# Designing a nanobody against a DUF4878 domain-containing protein

An isoleucine at the very end of the target sequence marks the site studied here, a surface built from helices, loops and a β-strand. The target is a DUF4878 domain-containing protein from Methanofollis fontis, possibly just one domain of it, and the binder is a nanobody. All structures and binding changes are computational predictions, not measurements.

Target sequence: MNEDAIWDLLSADAQSKESKDSIYNTIYGIYSQGTKPYDYEITNIDETGAKAIVYVSIKSKVQGYKITSDLEVPFVFEDETWKIDDFVVLI

Starting nanobody: QVQLQESGGGLVQAGGSLRLSCAASGNLYGVYLMGWYRQAPGKEREFVAGIRRSGTRQYADSVKGRFTISRDNAKNTVYLQMNSLKPEDTAVYYCAVITFDRELPRFIDDYWGQGTQVTVSS

This is the structural model for those sequences.
Amino acid sequence: MNEDAIWDLLSADAQSKESKDSIYNTIYGIYSQGTKPYDYEITNIDETGAKAIVYVSIKSKVQGYKITSDLEVPFVFEDETWKIDDFVVLI
Amino acid sequence: QVQLQESGGGLVQAGGSLRLSCAASGNLYGVYLMGWYRQAPGKEREFVAGIRRSGTRQYADSVKGRFTISRDNAKNTVYLQMNSLKPEDTAVYYCAVITFDRELPRFIDDYWGQGTQVTVSS
Repeated sequence: MNEDAIWDLLSADAQSKESKDSIYNTIYGIYSQGTKPYDYEITNIDETGAKAIVYVSIKSKVQGYKITSDLEVPFVFEDETWKIDDFVVLI
Repeated sequence: QVQLQESGGGLVQAGGSLRLSCAASGNLYGVYLMGWYRQAPGKEREFVAGIRRSGTRQYADSVKGRFTISRDNAKNTVYLQMNSLKPEDTAVYYCAVITFDRELPRFIDDYWGQGTQVTVSS
């Protein structure tokens, strides 16, 4: 796990609501359930100016069966790149 | 402590629809997922669908495209719209609330409803 890389993907606003430790602990706690992502698909992007919502469908294996998770991930354009504008949506 | 109140089960013909409801009350601190599991006779309880605190919707592949989970945040209620029902969907459906504490971190508690019977006849 590379918490520094994840941290750098967050917007300044998202970073103001988190710490590197809180992100690491949250991701680690969730992965300890044995959910294993194996594929994803971007199903839609709703972009308006410097903001976007990326719709992602993630396929995972959980203890011998498969699930699909449909996420709406907010992005903001800052520092010449697109950043995730809310870490909580990944939880 | 979380209390769950389920409704909406019953008997329906194959191809039909049902809508399940689950209202949650009590201490909702740390809710991670509200959703539905099901258990048919002689089988293990399996995940059906759930909605995360963030709004992320999750579905077992066996129901994806036929079932839709939704939430009314004002009522702390989740709904499972079940369309195109098949005899193999026959089971007791259990509402579940799963909590996660980010400070620990770990999953702490699971709360379960009493279950509602869904029977799909041909």

Numbering runs sequentially along each chain and follows no antibody scheme. The nanobody's CDR2 and nearby framework lie along the target strand from Tyr65 to Leu71, while CDR3 faces the helix carrying target Thr26 and Ile30. Every substitution is in the nanobody, and each mutant is compared with its parent, the best design up to that point.

## 1. Ser54Met

Q: What does Ser54Met do in CDR2?

A: Predicted affinity is essentially unchanged. Serine touches target Val89 and hydrogen bonds to the backbone of target Ile91. Methionine gives up that bond but lies against both Val88 and Val89, so the added nonpolar contact may simply offset the loss. The parent stays.

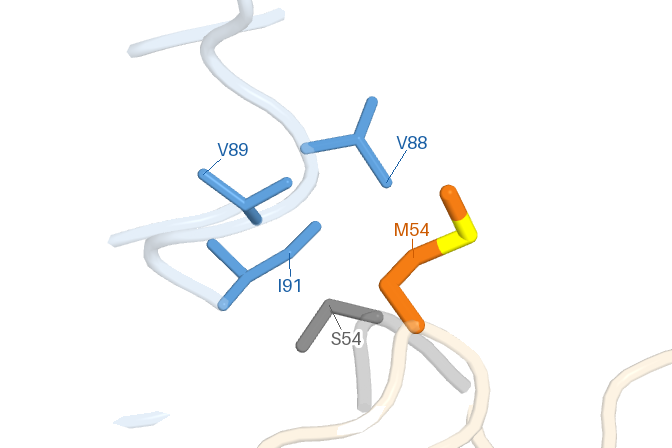
Ser54Met near target Val88, Val89 and Ile91, with the old side chain gray, the new one orange and target residues blue. Throughout, dashed lines are the polar contacts of just the one model drawn; some don't hold up in repeat predictions, and the text doesn't count them.

## 2. Phe107Pro

Q: How does Phe107Pro, in CDR3, affect binding?

A: It is predicted to impair binding severely and is dropped. The parent's phenylalanine rests against target Gln33, whereas the mutant has no reliable pose. Proline removes the aromatic ring and restricts the backbone, and either could unsettle the loop.

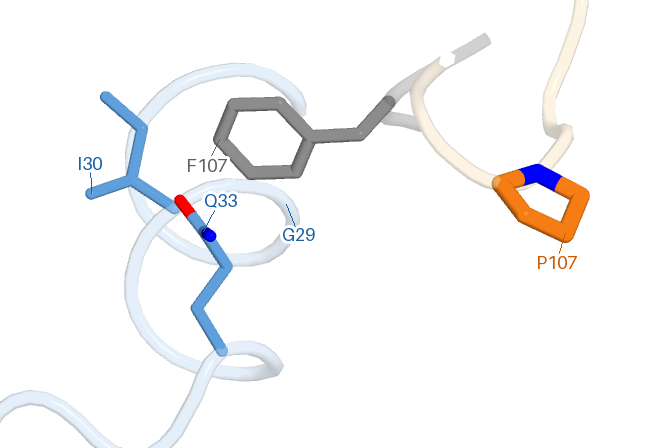
Phe107Pro, overlaid on the parent's pose, with target Gly29, Ile30 and Gln33.

## 3. Phe107Ile

Q: What happens with Phe107Ile?

A: Predicted affinity is lower, so phenylalanine stays. The mutant cannot be placed with confidence. Isoleucine is hydrophobic too, which suggests that the contact with target Gln33 depends on shape as well as greasiness.

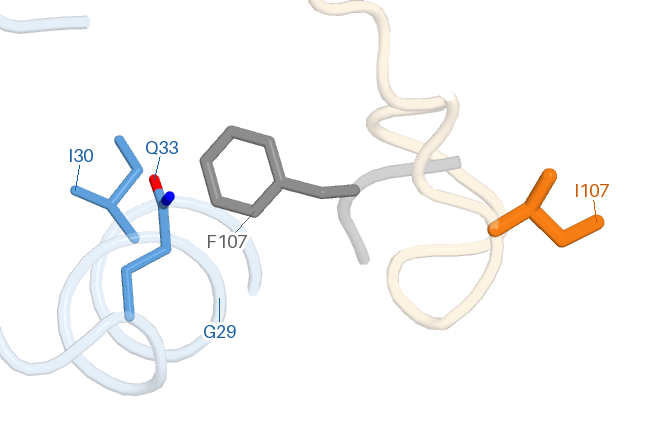
Phe107Ile, overlaid on the parent's pose, beside target Gly29, Ile30 and Gln33.

## 4. Phe107His

Q: And Phe107His?

A: This substitution is predicted to impair binding and is set aside. Histidine offers a flat ring, but a smaller and more polar one, which may cover target Gln33 less well. The pose is too uncertain to confirm that.

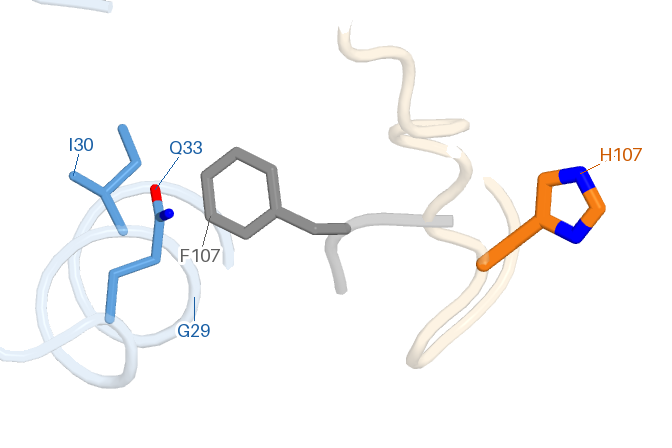
Phe107His, overlaid on the parent's pose, near target Gly29, Ile30 and Gln33.

## 5. Tyr32Ser and Arg57Lys

Q: What follows from pairing Tyr32Ser in CDR1 with Arg57Lys in CDR2?

A: Predicted affinity is much lower, and neither is kept. In the parent, Tyr32 leans on target Ile30, and Arg57 forms a backbone-to-backbone hydrogen bond with target Asp70. Serine removes a large packing surface, while lysine retains the charge. No dependable pose emerges, and the two effects cannot be separated.

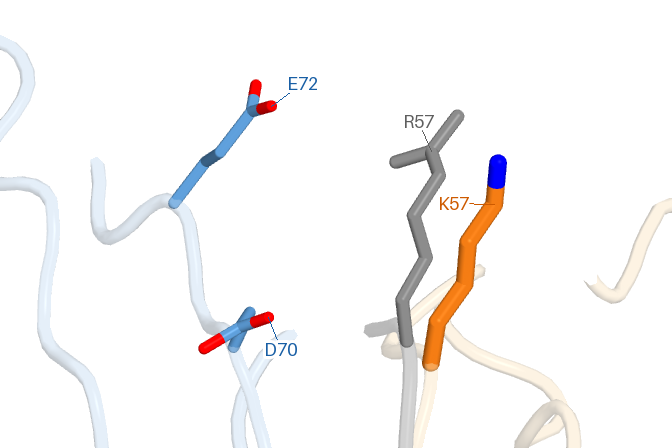
Arg57Lys beside target Asp70 and Glu72.

## 6. Tyr32Arg and Thr56Ser

Q: How does Tyr32Arg fare together with Thr56Ser in CDR2?

A: The pair is predicted to impair binding greatly and is discarded. Arginine puts a charge where tyrosine met target Ile30, and serine removes a methyl group from the residue touching target Leu71. Either could cost nonpolar contact, but the mutant's placement is unresolved.

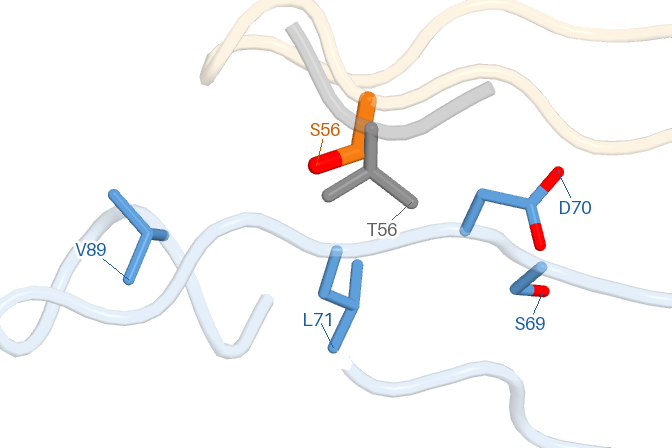
Thr56Ser with target Ser69, Asp70, Leu71 and Val89.

## 7. Thr56Asn

Q: What does Thr56Asn do by itself?

A: It lowers predicted affinity, and the parent stands. There is no trustworthy pose to inspect. Asparagine is more polar than threonine and lacks its β-branch, so it plausibly makes a poorer neighbour for target Leu71.

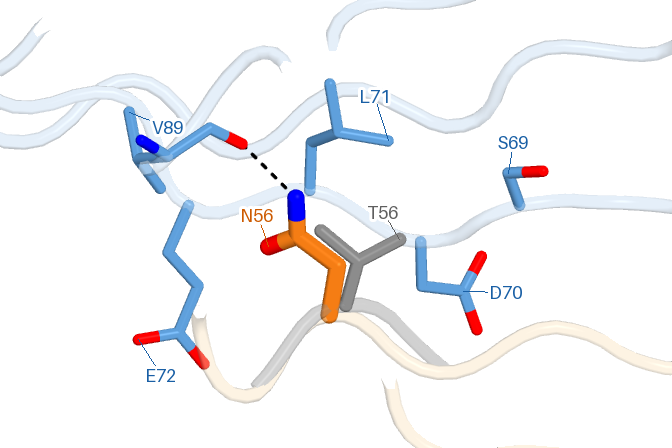
Thr56Asn among target Ser69, Asp70, Leu71, Glu72 and Val89.

## 8. Tyr59Trp and Phe100Gln

Q: What comes of Tyr59Trp in CDR2 with Phe100Gln in CDR3?

A: Predicted affinity falls sharply, so both are dropped. The parent's Tyr59 bonds to target Thr68 through the main chain, while Phe100 covers target Thr26, Gly29 and Ile30. The mutant has no settled pose, and either the bulkier tryptophan or the polar glutamine could be responsible.

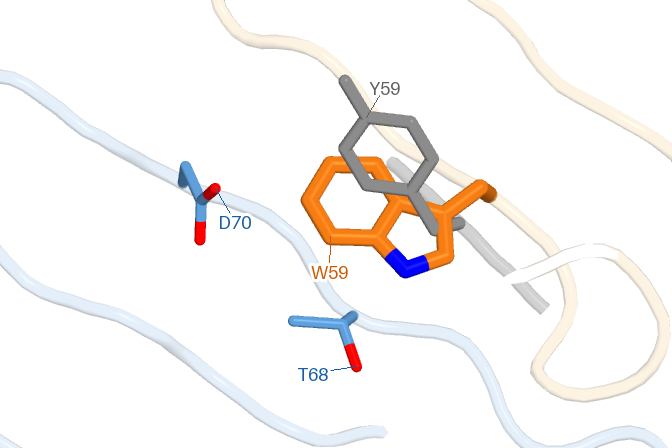
Tyr59Trp next to target Thr68 and Asp70.

## 9. Phe100Arg

Q: What is the effect of Phe100Arg alone?

A: It is predicted to impair binding heavily and is not retained. A glycine in a helix, such as target Gly29, leaves an open patch where a ring can lie flat. Flexible, charged arginine probably fills that patch poorly, though its pose remains uncertain.

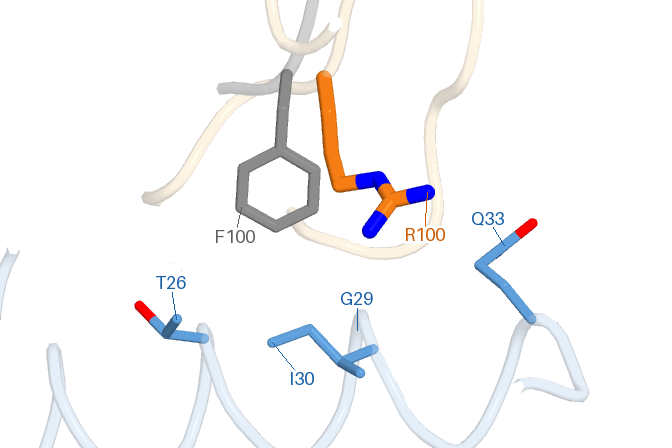
Phe100Arg facing target Thr26, Gly29, Ile30 and Gln33.

## 10. Tyr59Trp and Phe107Tyr

Q: What if Tyr59Trp comes with Phe107Tyr?

A: Predicted affinity is lower, and the parent remains. Tryptophan enlarges the residue opposite target Thr68, and tyrosine adds a hydroxyl to the ring at target Gln33. The complex is not modelled confidently, and neither substitution can be singled out.

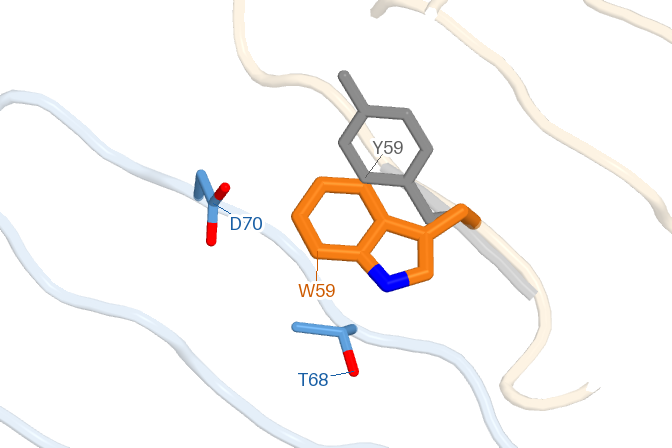
Tyr59Trp with target Thr68 and Asp70.

## 11. Tyr59His

Q: How does Tyr59His compare with the parent?

A: It is predicted to improve binding, and this mutant becomes the parent. Histidine makes the same main-chain hydrogen bond to target Thr68 as tyrosine did. A smaller ring might sit more easily beside the strand, but the contacts do not explain the gain.

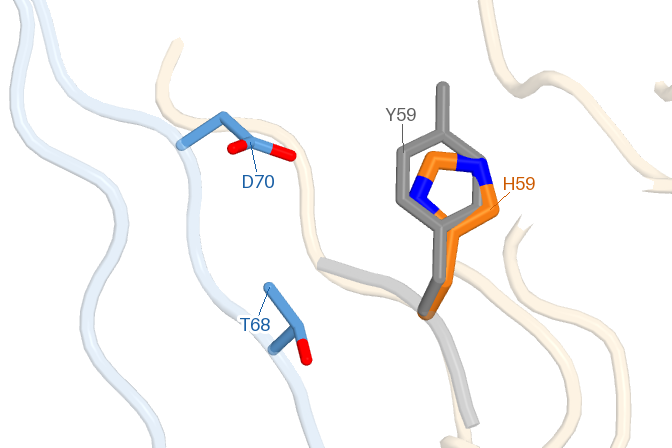
Tyr59His alongside target Thr68 and Asp70.

## 12. Arg57His

Q: What does Arg57His do two positions away?

A: Predicted affinity is lower, so arginine stays. The backbone bond to target Asp70 survives, and nanobody Thr56 now touches target Ser69. However, framework Lys64 loses its salt bridge with Asp70 and its contact with target Thr68, and ends up near the like charge of target Lys59. That indirect disturbance may account for the loss.

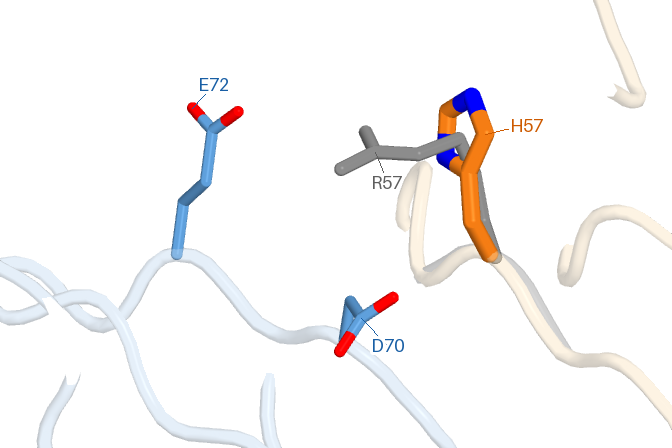
Arg57His near target Asp70 and Glu72.

## 13. Ser54Phe and Pro105Gly

Q: What results from Ser54Phe in CDR2 plus Pro105Gly in CDR3?

A: Predicted affinity is higher, and both pass into the new parent. Ser54, which by now touches target Val88 and Val89, gives way to a ring resting on Val88. Glycine only grazes target Asn25 and Gly29, where proline sat snugly.

Elsewhere, nanobody Thr56 gains a hydrogen bond to the backbone of target Val89, and nanobody Arg102 gains one to target Ser22. The ring or a more flexible CDR3 could each help, so the credit belongs to the pair.

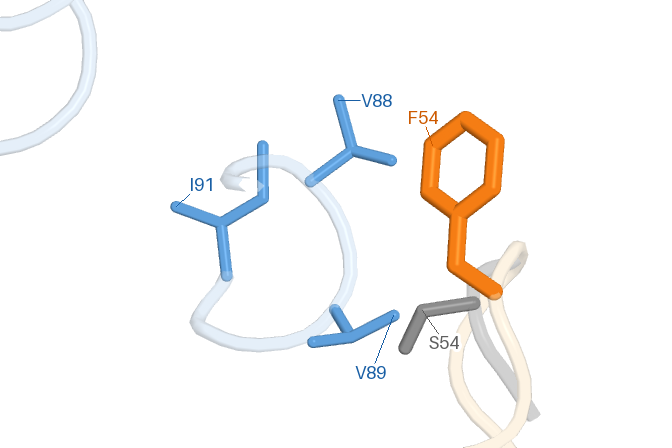
Ser54Phe with target Val88, Val89 and Ile91.

## 14. Phe107Leu

Q: How does this parent respond to Phe107Leu?

A: The substitution is predicted to impair binding markedly and is rejected. Phe107 now reaches both target Ile30 and Gln33. Leucine keeps Gln33 and adds a backbone hydrogen bond to it, but misses Ile30. Nanobody Tyr32 picks up target Ile91, while Arg102 loses its bond to target Ser22. Phenylalanine's broad nonpolar face seems hard to replace.

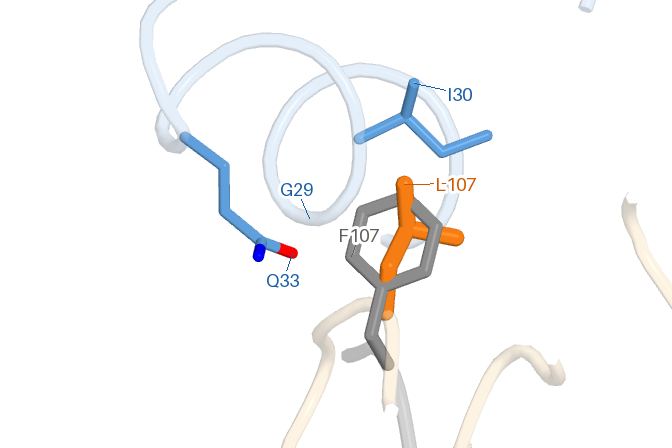
Phe107Leu beside target Gly29, Ile30 and Gln33.

## 15. Arg102Tyr

Q: What does Arg102Tyr change in CDR3?

A: Predicted affinity drops, and arginine is kept. It forms a salt bridge with target Glu18, hydrogen bonds to Ser22 and Thr26, and lies against Phe87 and Ile91. Tyrosine retains only the Ile91 contact. This spot appears to suit a long side chain with a positive, hydrogen-donating tip.

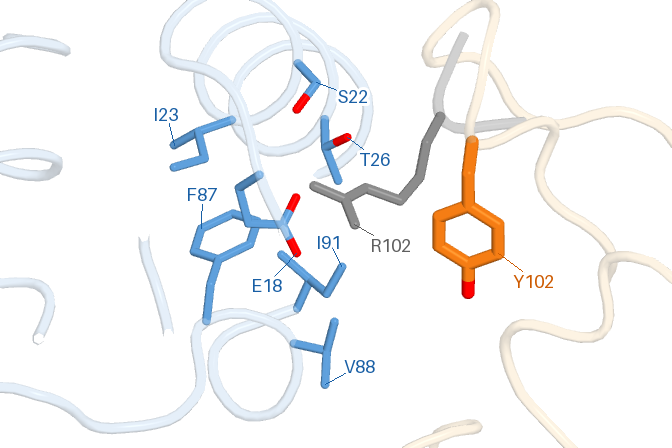
Arg102Tyr among target Glu18, Ser22, Thr26, Phe87 and Ile91.

## 16. Arg52Leu and Gly105Gln

Q: What happens when Arg52Leu in CDR2 joins Gly105Gln in CDR3?

A: Predicted affinity is far lower, and neither goes forward. Leucine still touches target Ile91 but cannot make arginine's hydrogen bond to its backbone. Gln105 meets target Tyr28, packing against it and forming a backbone hydrogen bond, where glycine only brushed Asn25 and Gly29.

Nanobody Thr56 gains a bond to the Ile91 backbone, and Phe107 reaches target Gly29. Meanwhile Phe100 loses target Thr26 and Ile30, and Arg102 loses its salt bridge to target Glu18. CDR3 seems to have shifted, although either substitution could be the cause.

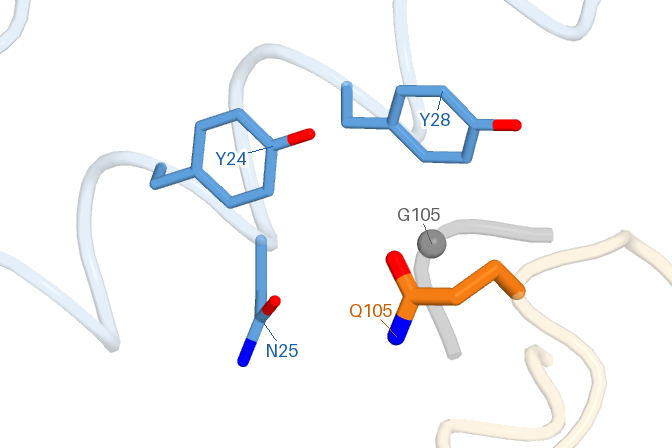
Gly105Gln, with the parent overlaid on the mutant's pose, near target Tyr24, Asn25 and Tyr28.

## 17. Phe107Arg

Q: What about Phe107Arg?

A: It is predicted to impair binding, leaving the parent in place. Arginine hardly reaches target Gln33 and gives up Ile30, as do nanobody Tyr32 and Phe100. Arg102 loses its bond to target Ser22, although nanobody Glu103 gains a backbone bond to target Asn25. Phe107 may help hold a cluster of rings around Ile30.

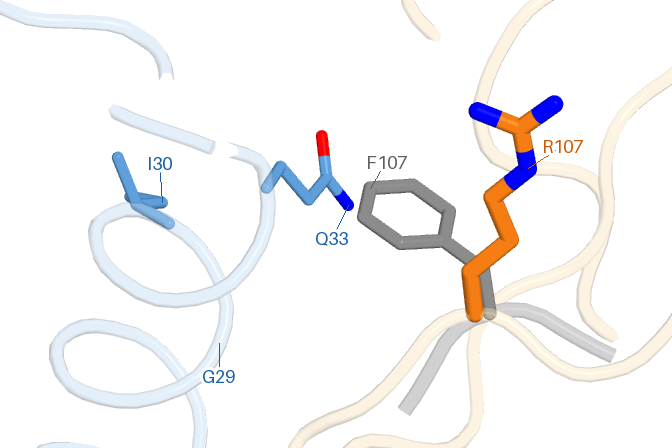
Phe107Arg with target Gly29, Ile30 and Gln33.

## 18. Phe100Gly

Q: How does Phe100Gly fare?

A: Predicted affinity is much lower, so phenylalanine stays. Glycine makes no lasting contact where the ring covered target Thr26, Gly29 and Ile30. Nanobody Tyr32 and Phe107 also leave Ile30, and Arg102 lets go of target Ser22. A backbone bond from Glu103 to target Asn25 appears without making up the difference. The rings seem to support one another.

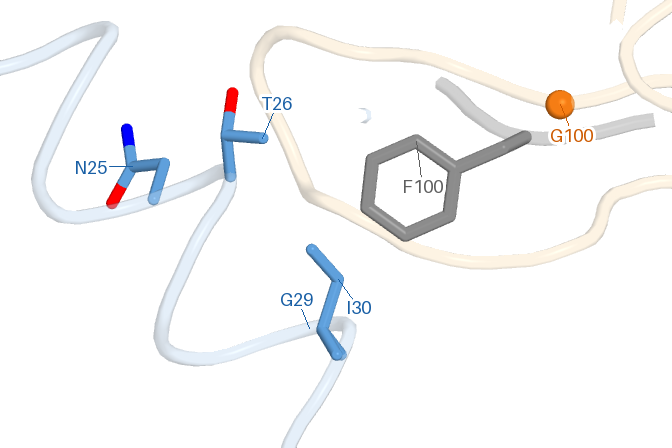
Phe100Gly opposite target Asn25, Thr26, Gly29 and Ile30.

## 19. Thr56Ile

Q: What is the effect of Thr56Ile?

A: It is predicted to improve binding and is carried forward. Threonine touches target Leu71 and hydrogen bonds to the backbone of Val89. Isoleucine forfeits that bond but nestles against Leu71, Leu90 and Ile91, while nanobody Glu103 gains a backbone bond to target Asn25. A larger, nonpolar, β-branched side chain probably suits this hydrophobic patch, consistent with the poorer prediction for asparagine.

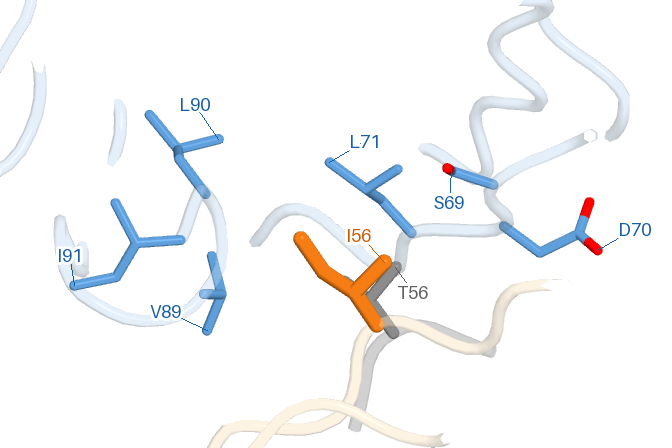
Thr56Ile among target Leu71, Val89, Leu90 and Ile91.

## The best design

The best design combines Ser54Phe, Thr56Ile, Tyr59His and Pro105Gly. Its predicted affinity is far higher than that of the starting nanobody, and its interface is modelled with confidence.

Final nanobody: QVQLQESGGGLVQAGGSLRLSCAASGNLYGVYLMGWYRQAPGKEREFVAGIRRFGIRQHADSVKGRFTISRDNAKNTVYLQMNSLKPEDTAVYYCAVITFDRELGRFIDDYWGQGTQVTVSS

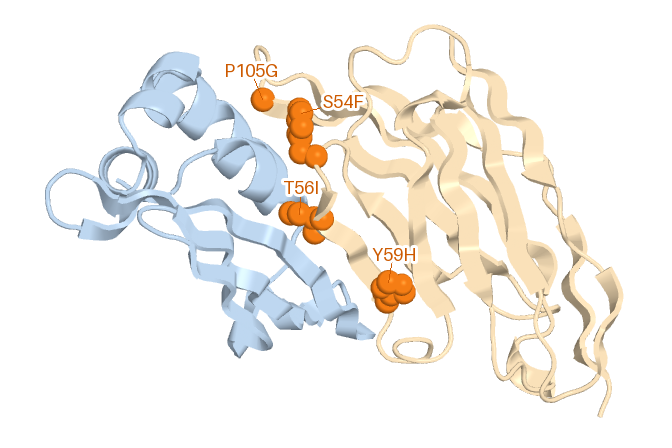
The whole final complex, with the target pale blue, the nanobody pale orange and side chains that differ from the start as orange spheres.

## What this target wants from a binder

Along the target helix at Gly29, Ile30 and Gln33, the predictions favor aromatic rings, with phenylalanine at nanobody positions 100 and 107. Tyr32 joins them, though it is never changed alone. Nearby, they favor Arg102, whose charged tip meets target Glu18, Ser22 and Thr26.

Near the target's C-terminus, they favor nonpolar packing, most clearly Ile56 against Leu71, Leu90 and Ile91. Nanobody Arg52 also touches Ile91. Phe54, on target Val88, and Gly105 are supported only as a pair.

Along the strand, nanobody Arg57, His59 and Asp61 pair their backbones with target Asp70, Thr68 and Lys66, flanked by Phe47, Gln58 and the salt bridge from Lys64. Side chains matter even here, with histidine preferred at 59 and arginine at 57.

The predictions argue against replacing either interface phenylalanine of CDR3, removing the charge at 102, or placing a polar amide at 56. They also caution against judging a mutant by its new hydrogen bonds, since several that gain one lose packing on target Ile30 and have lower predicted affinity.